Mutating an antibody Fv against an Ignavibacteria TRASH domain-containing protein

Target, the TRASH domain-containing protein (possibly a single domain of it): MDSKVEVEKKIEKTEKEIVDNEPVNTFCPVSGEEIDPEITATYNGKTYALCCKSCLKKFNKDPEKYVSKLSEDGKSLKKNIQQ

Starting Fv, numbered sequentially along the heavy (H:) and light (L:) chains: VH: EVQLQQSGAELARPGASVKLSCKASGYTFTKHFIQWVKQRPGQGLEWIGAIFPGYGNTRYIQNFKGKATLTADKSSSTAYMQLSSLASEDSAVYYCARLLLFPGVGDRAYWGQGTSVTVSS VL: DIVMTQSPASLSMAIGEKVTIRCITSTDIDNDLNWYQQKPGEPPKLLISEATYLLPGVPSRFSSSGYGTDFVFTIENMLSEDVADYYCLQDYDRPYTFGGGTKLEIK

Predicted structure:
């Protein structure tokens, strides 16, 4: 699948994905609690962390619903957003 | 192979503190919670709390806030639990463990051998 | 906190008999219930994860079923090496909580 050039691109992509694979959020979009960084899901190329397996299961059923509740920087939840 | 090697038995007086260690090997220490569990003699298992060494963030059950303090040293791949203001009810075996399981990949729990703490007057 | 009500607290069984241990949870935990065996002086050993998955190397006489709030652990044809304490544990939501345990002895 990969040429020598594509291998070099994969190495660069892996370094960026290591940075991009860190959770983008510090609060769980389902519960509002602080994240447990081991409990993660990937959605649209971004890694999100949840606070528990119950929240991970809810997130995976409708990721966009919960992603939309996060502020742009992922450090808070937007006010007055209904589930 | 994943191993959690715990420090040796502790004998302490009431009011003292002890610091228990849990040395991890065989996996990426910074990517998994280390969880701590208490078992009093002849009694069941009680979850104390957990630490994620990669970020240093901690979780405690309410009963252990102020009693237990969890830390981790990335350079030695060692997690610690300090128990403060020891009392007779703190006499127990304390385990470190990886308890969180995810489906699909032969995920397993890993437990240290346990550290006995005896508080005597 | 999710309360795990495990029964019975103790059980004396003859070799070859069927052992049944129940774990009832205070809230729906899907299949996030695990069963541990603990022998004297040893840490707990995971036997079954996700309510029904028997870990490699665990004898087929062990089994478990359940989903939601009501879970059952079974040993067909008890052997002397099955003498131990047994615990259920949920890892659905923190704090993670154990059942009170079942002490299994030979009659």
């Amino acid at each position: 699948m990969d040429s020598k050039v594509e291998v070099e691109k994969k190495i660069e992509k892996t370094e960026k994905e290591i940075v991009d694979n860190e959770p983008v959020n510090t609060f769980c979009p389902v519960s509002g609690e602080e994240i447990d960084p081991e409990i993660t899901a990937t959605y649209n190329g971004k890694t999100y962390a949840l606070c528990c397996k119950s929240c991970l299961k809810k997130f995976n059923k409708d990721p966009e619903k919960y992603v939309s509740k996060l502020s742009e920087d992922g450090k808070s939840l937007k006010k007055n957003i209904q589930q | 192979e994943v191993q959690l090697q715990q420090s040796g038995a502790e004998l302490a007086r009431p009011g003292a503190s002890v610091k228990l260690s849990c040395k991890a090997s065989g996996y990426t220490f910074t990517k998994h919670f280390i969880q701590w569990v208490k078992q009093r003699p002849g009694q069941g298992l009680e979850w104390i709390g957990a630490i994620f060494p990669g970020y240093g963030n901690t979780r405690y059950i309410q009963n252990f806030k102020g009693k237990a303090t969890l830390t981790a040293d990335k350079s030695s791949s060692t997690a610690y639990m300090q128990l403060s203001s020891l009392a007779s009810e703190d006499s127990a075996v304390y385990y470190c463990a990886r308890l969180l399981l995810f489906p699909g990949v032969g995920d397993r729990a890993y437990w240290g051998q346990g550290t006995s703490v005896t508080v005597s007057s | 906190d999710i309360v795990m009500t495990q029964s019975p607290a103790s059980l004396s069984m003859a070799i070859g008999e069927k052992v049944t241990i129940r774990c009832i949870t205070s809230t729906d935990i899907d299949n996030d219930l695990n069963w541990y065996q603990q022998k004297p002086g040893e840490p707990p050993k995971l036997l079954i994860s996700e309510a029904t998955y028997l870990l490699p190397g665990v004898p087929s006489r062990f089994s478990s079923s359940g989903y939601g709030t009501d879970f059952v652990f079974t040993i067909e044809n008890m052997l002397s090496e099955d003498v131990a304490d047994y615990y259920c544990l949920q890892d659905y939501d923190r704090p993670y909580t154990f059942g009170g345990g079942t002490k299994l002895e030979i009659k």

Nothing here was measured; every structure and every effect on binding is a prediction.

1. The first variant changed H:arginine 59 to tyrosine (CDR-H2) and L:arginine 94 to asparagine (CDR-L3). Should both be adopted, the prediction ran, the target would be held far more weakly. Each arginine had formed a salt bridge with target Asp36 and hydrogen-bonded to the nearby backbone, and H:Arg59 had also paired with target Glu34. The variant could not be placed reliably, possibly because two positive charges facing an acidic loop were gone. The starting design remained the template.

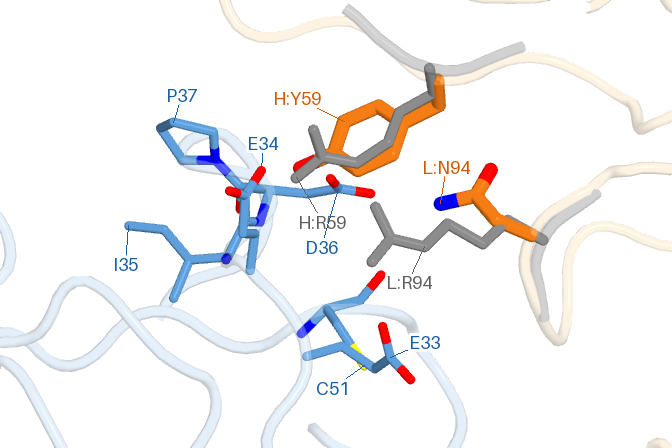
H:arginine 59 to tyrosine and L:arginine 94 to asparagine, overlaid on the earlier pose, with old side chains gray, new ones orange, and target Glu33 through Pro37 and Cys51 blue. Here and below, any dashes link polar atoms that lie close in one sampled model; some don't hold up in repeat predictions, and the text doesn't count them.

2. Our model suggested that H:leucine 101 to aspartate, in CDR-H3, greatly hindered recognition of the target. The leucine had made a backbone hydrogen bond to target Lys53, which an aspartate could in principle also make. With no trustworthy pose for the variant, the contacts left the cause open, though the loop may tolerate a charge poorly here. The leucine stayed.

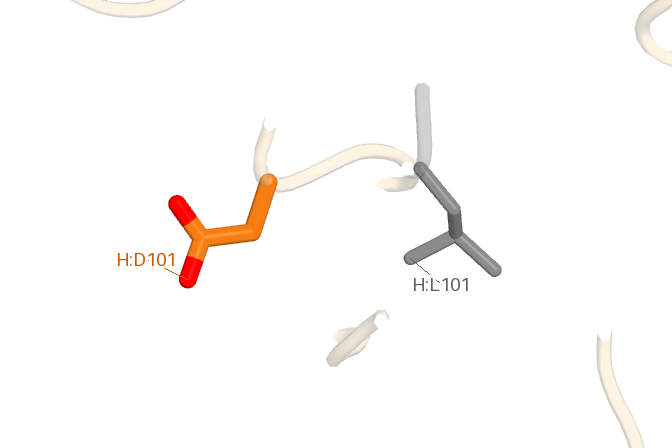
H:leucine 101 to aspartate on the earlier pose, with no target residue near enough to draw.

3. The form with L:aspartate 93 to asparagine and L:arginine 94 to glutamine, both in CDR-L3, was predicted to grip the target about as tightly as the template. L:Asn93 still rested against target Cys52. L:Gln94 only grazed target Asp36, and H:Arg59 lost its salt bridge to that residue too, so these charge pairs seemed dispensable. Neither mutation was kept.

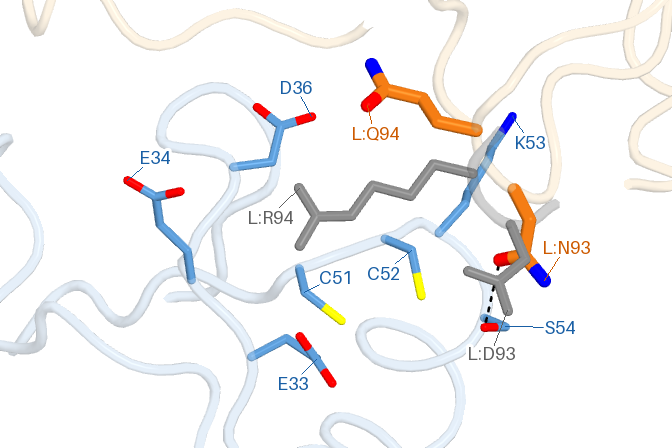
L:aspartate 93 to asparagine and L:arginine 94 to glutamine near target Glu34, Asp36 and Cys52.

4. Under L:tyrosine 92 to threonine, in CDR-L3, predicted binding was better. Threonine kept the backbone hydrogen bond with target Lys53 but gave up tyrosine's contacts with Ser54. Elsewhere, L:Asn31 gained a hydrogen bond to target Lys57, while H:Arg59 lost its bridge to Asp36 and H:Phe102 its contact with Glu38. The smaller side chain may have let the light chain settle better against the target's helix. This became the template.

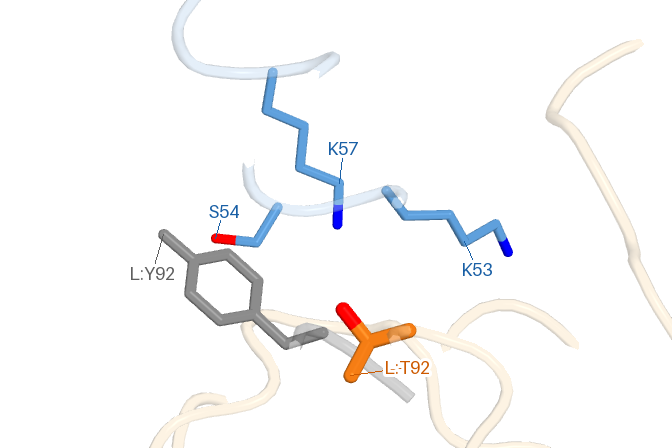
L:tyrosine 92 to threonine beside target Lys53, Ser54 and Lys57.

5. Computed affinity following L:asparagine 31 to aspartate (CDR-L1) and L:aspartate 91 to asparagine (CDR-L3) turned out far lower. L:Asp31 hardly reached target Lys57, which the asparagine had hydrogen-bonded, and L:Asn91 offered target Lys53 a hydrogen bond in place of a salt bridge. The pose shifted, with the heavy chain gaining contacts at target Glu15 and Val19 and losing some at Glu38, Ile39 and Lys53. Neither mutation could be blamed alone, and both were dropped.

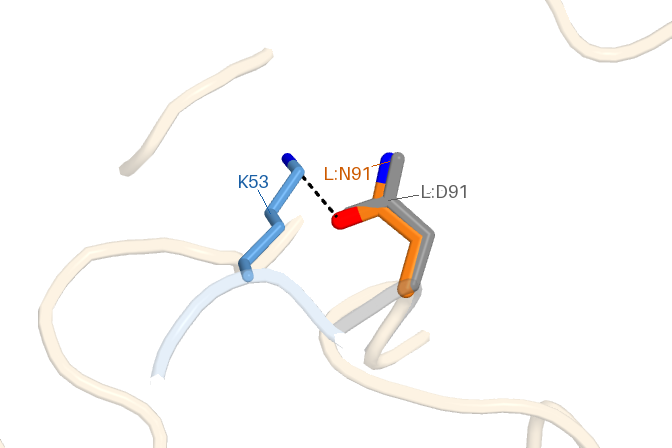
L:aspartate 91 to asparagine at target Lys53, with the old binder overlaid on the new pose.

6. Should L:aspartate 30 to arginine be adopted in CDR-L1, the target was expected to be held more weakly. Both side chains lay against target Lys57, but only aspartate formed a salt bridge. Putting a like charge beside the lysine was the probable cost, and the template kept its aspartate.

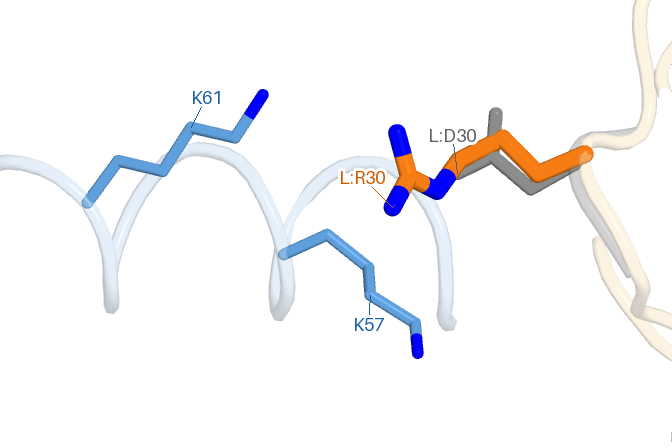
L:aspartate 30 to arginine near target Lys57 and Lys61, in the new pose.

7. Our model suggested that H:phenylalanine 33 to asparagine, in CDR-H1, enhanced recognition of the target. The ring had lain across target Asp36, Pro37 and Glu38. Asparagine preserved the backbone hydrogen bond to Glu38 and added side-chain hydrogen bonds to both acids. Their carboxylates probably suited a polar donor better than a nonpolar ring. The mutation joined the template.

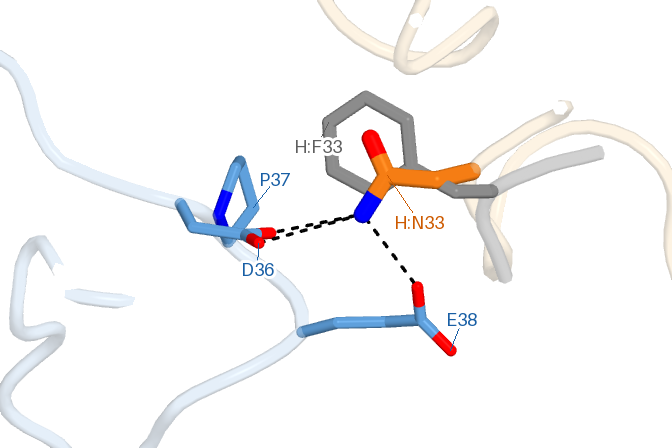
H:phenylalanine 33 to asparagine facing target Asp36, Pro37 and Glu38.

8. The H:asparagine 33 to lysine form was modelled as gripping the target about as tightly. Salt bridges to target Asp36 and Glu38 replaced the side-chain hydrogen bonds, and in a shifted pose L:Arg94 reached target Glu33 and Cys51. The cost of stripping water from the charges may have offset the new pairings. Asparagine stayed.

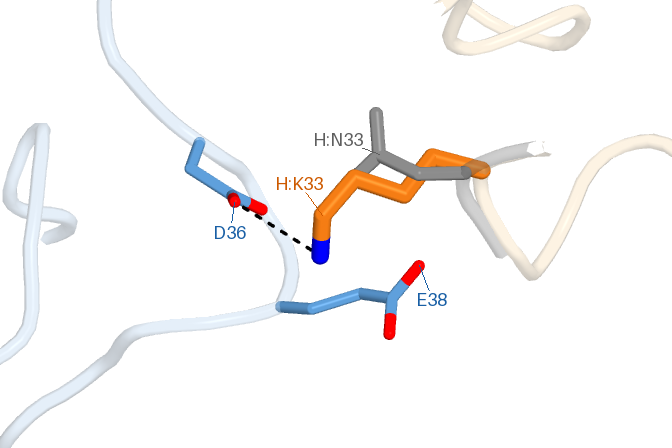
H:asparagine 33 to lysine with target Asp36 and Glu38, in the new pose.

9. Under H:phenylalanine 52 to tyrosine, in CDR-H2, predicted binding was essentially unaffected. Either ring sat against target Pro37 and Glu38, and the added hydroxyl found no hydrogen-bond partner on the target. H:Phe102 regained contact with Glu38, while L:Thr92 lost a backbone hydrogen bond that the current template made with target Ser54. The template did not change.

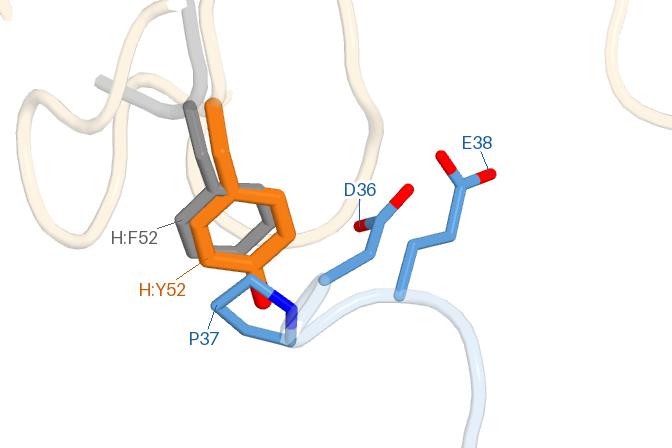
H:phenylalanine 52 to tyrosine next to target Asp36, Pro37 and Glu38.

10. Predicted affinity following H:phenylalanine 52 to aspartate and L:aspartate 91 to asparagine turned out lower. H:Asp52 still touched target Pro37 but no longer Glu38, whose charge it shared. L:Asn91 lost the salt bridge to target Lys53, and L:Asn31 its hydrogen bond to Lys57. New CDR-H2 contacts with target Glu33, Glu34 and Ile35 apparently did not compensate. Either mutation could have been responsible, and neither was kept.

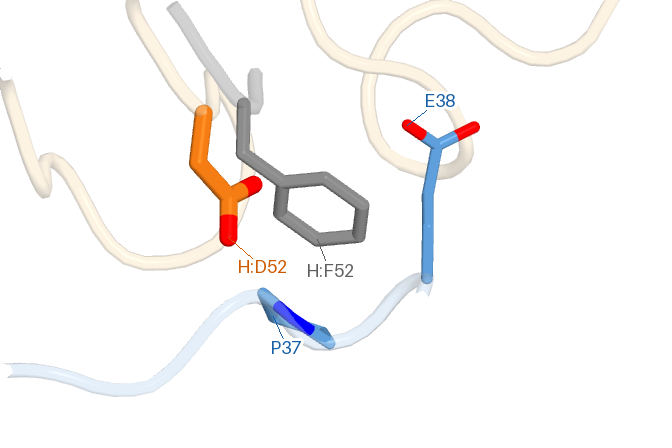
H:phenylalanine 52 to aspartate beside target Pro37 and Glu38.

11. Should H:valine 105 to glutamate (CDR-H3) and L:proline 95 to alanine (CDR-L3) be adopted, the model indicated, the target would be held more tightly. Neither position touched the target consistently, before or after. However, H:Arg59 recovered its salt bridge to target Asp36, L:Thr92 gained a hydrogen bond to Ser54, and L:Arg94 settled against Glu33, while L:Asp93 left Cys52. An indirect effect on loop shape seemed plausible, though the credit could not be divided. Both entered the template.

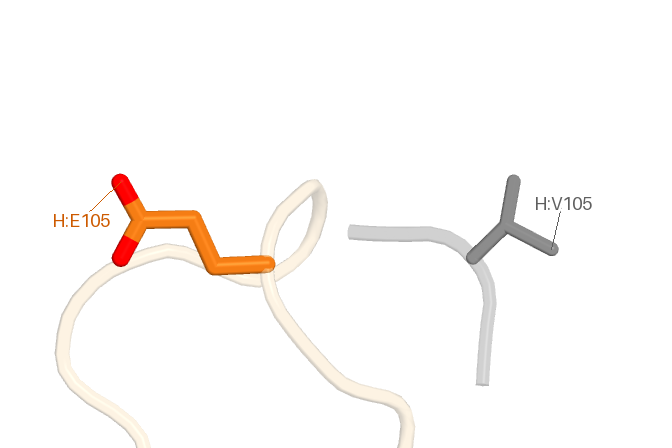
H:valine 105 to glutamate in the new pose, with no target residue within drawing range.

12. Our model suggested that H:asparagine 33 to serine made little difference to recognition. Serine kept the hydrogen bonds to target Glu38 but not the one to Asp36. H:Arg59 traded its Asp36 salt bridge for bonds to the target backbone at Glu34 and Cys51. A small polar residue engaging Glu38 appeared to be enough. The template retained asparagine.

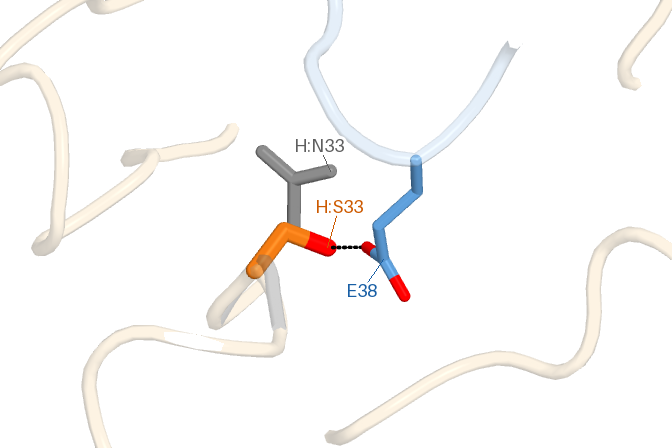
H:asparagine 33 to serine at target Glu38, in the new pose.

13. The L:arginine 94 to serine form was predicted to grip the target about equally well. Arginine had leaned on target Glu33 and Cys51 and formed a salt bridge with the former, whereas serine simply hydrogen-bonded to Glu33. As with glutamine earlier, the position seemed not to need a long, charged side chain. The mutation was not carried forward.

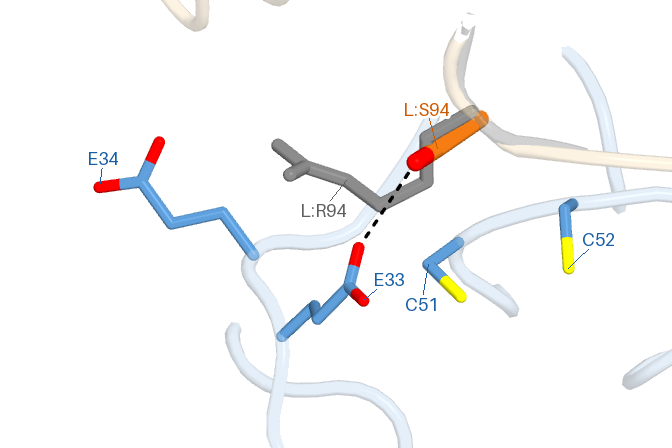
L:arginine 94 to serine near target Glu33, Glu34, Cys51 and Cys52.

14. Under H:asparagine 33 to histidine and H:phenylalanine 52 to alanine, modelled binding was worse. Histidine maintained the hydrogen bonds to target Asp36 and Glu38, while alanine touched Pro37 but no longer Glu38. That pointed toward the missing ring, although histidine's bulk could also have contributed. The template stood.

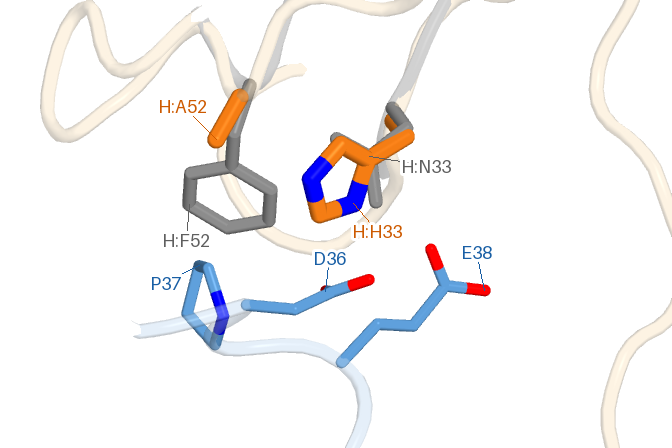
H:asparagine 33 to histidine and H:phenylalanine 52 to alanine around target Asp36, Pro37 and Glu38.

15. Computed affinity following L:aspartate 91 to glutamine turned out roughly unchanged. Glutamine gave up the salt bridge and only brushed target Lys53, perhaps tolerably because L:Asp32 also paired with that lysine. Losing this bridge was therefore unlikely to explain variants 5 and 10 by itself. Aspartate stayed.

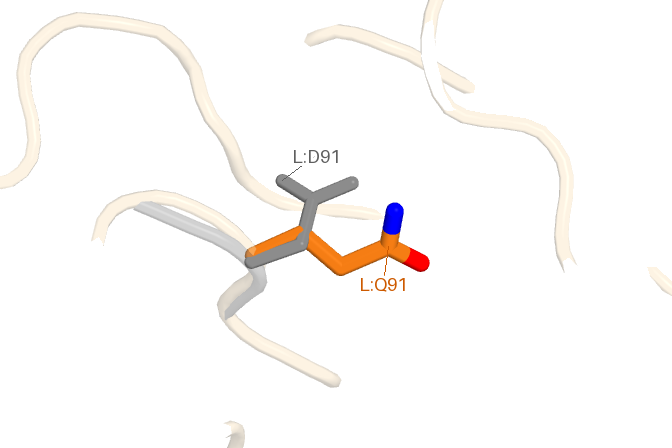
L:aspartate 91 to glutamine in the new pose, with no target residue close enough to show.

16. Should L:aspartate 32 to serine be adopted in CDR-L1, the target was expected to be held about equally tightly. Salt bridges to target Lys53 and Lys57 gave way to a glancing contact with Lys53, and L:Thr92 lost a hydrogen bond to Ser54. New contacts may have compensated: H:Tyr55 with target Ile35, H:Leu101 with Lys53, and L:Asp93 with Ser54. The template was left as it was.

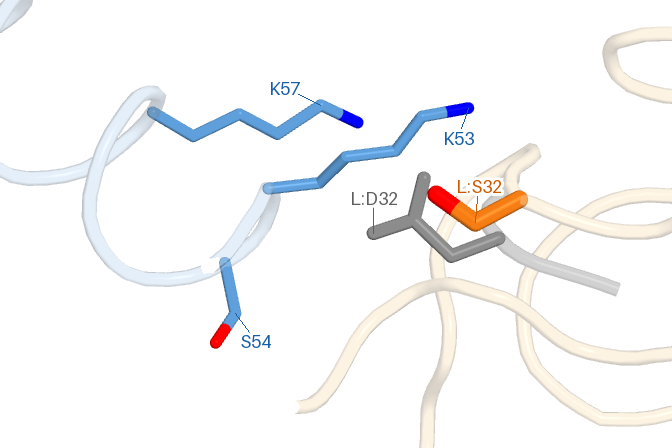
L:aspartate 32 to serine beside target Lys53, Ser54 and Lys57.

The best design was variant 11, carrying H:phenylalanine 33 to asparagine, H:valine 105 to glutamate, L:tyrosine 92 to threonine and L:proline 95 to alanine. It was predicted to bind far better than the starting Fv, and its interface was modelled with confidence.

Final sequence: VH: EVQLQQSGAELARPGASVKLSCKASGYTFTKHNIQWVKQRPGQGLEWIGAIFPGYGNTRYIQNFKGKATLTADKSSSTAYMQLSSLASEDSAVYYCARLLLFPGEGDRAYWGQGTSVTVSS VL: DIVMTQSPASLSMAIGEKVTIRCITSTDIDNDLNWYQQKPGEPPKLLISEATYLLPGVPSRFSSSGYGTDFVFTIENMLSEDVADYYCLQDTDRAYTFGGGTKLEIK

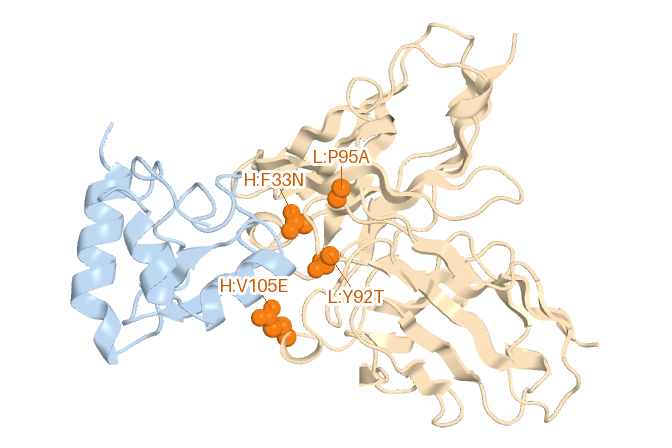
The final complex, with the target pale blue, the binder pale orange and the mutated side chains as orange spheres.

The predictions favored a binder matched to two oppositely charged patches. At the target's acidic loop, Glu33 through Glu38, they preferred a polar donor at H:33, where asparagine, serine and lysine performed alike. They also favored keeping an aromatic ring at H:52, against target Pro37 and Glu38. H:His32, H:Tyr55 and H:Arg59 supplied further polar contacts, while H:Leu101 and H:Phe102 covered target Ile39 with nonpolar side chains.

At the target's helical Lys53 and Lys57, the favored surface was acidic, made of L:Asp30, L:Asp32, L:Glu50 and L:Asp91, with neutral L:Asn31 alongside and threonine preferred to tyrosine at L:92. Salt bridges were not equally valuable, since those at L:32, L:91 and L:94 could each be given up with little predicted change. H:Glu105 and L:Ala95 were favored as a pair, despite making no steady target contact.

The predictions argued against arginine at L:30 and aspartate at H:101. They also disfavored the variants that removed the ring at H:52, replaced H:Arg59, or introduced L:Asp31 or L:Asn91, though each of those changes was seen only alongside a second mutation.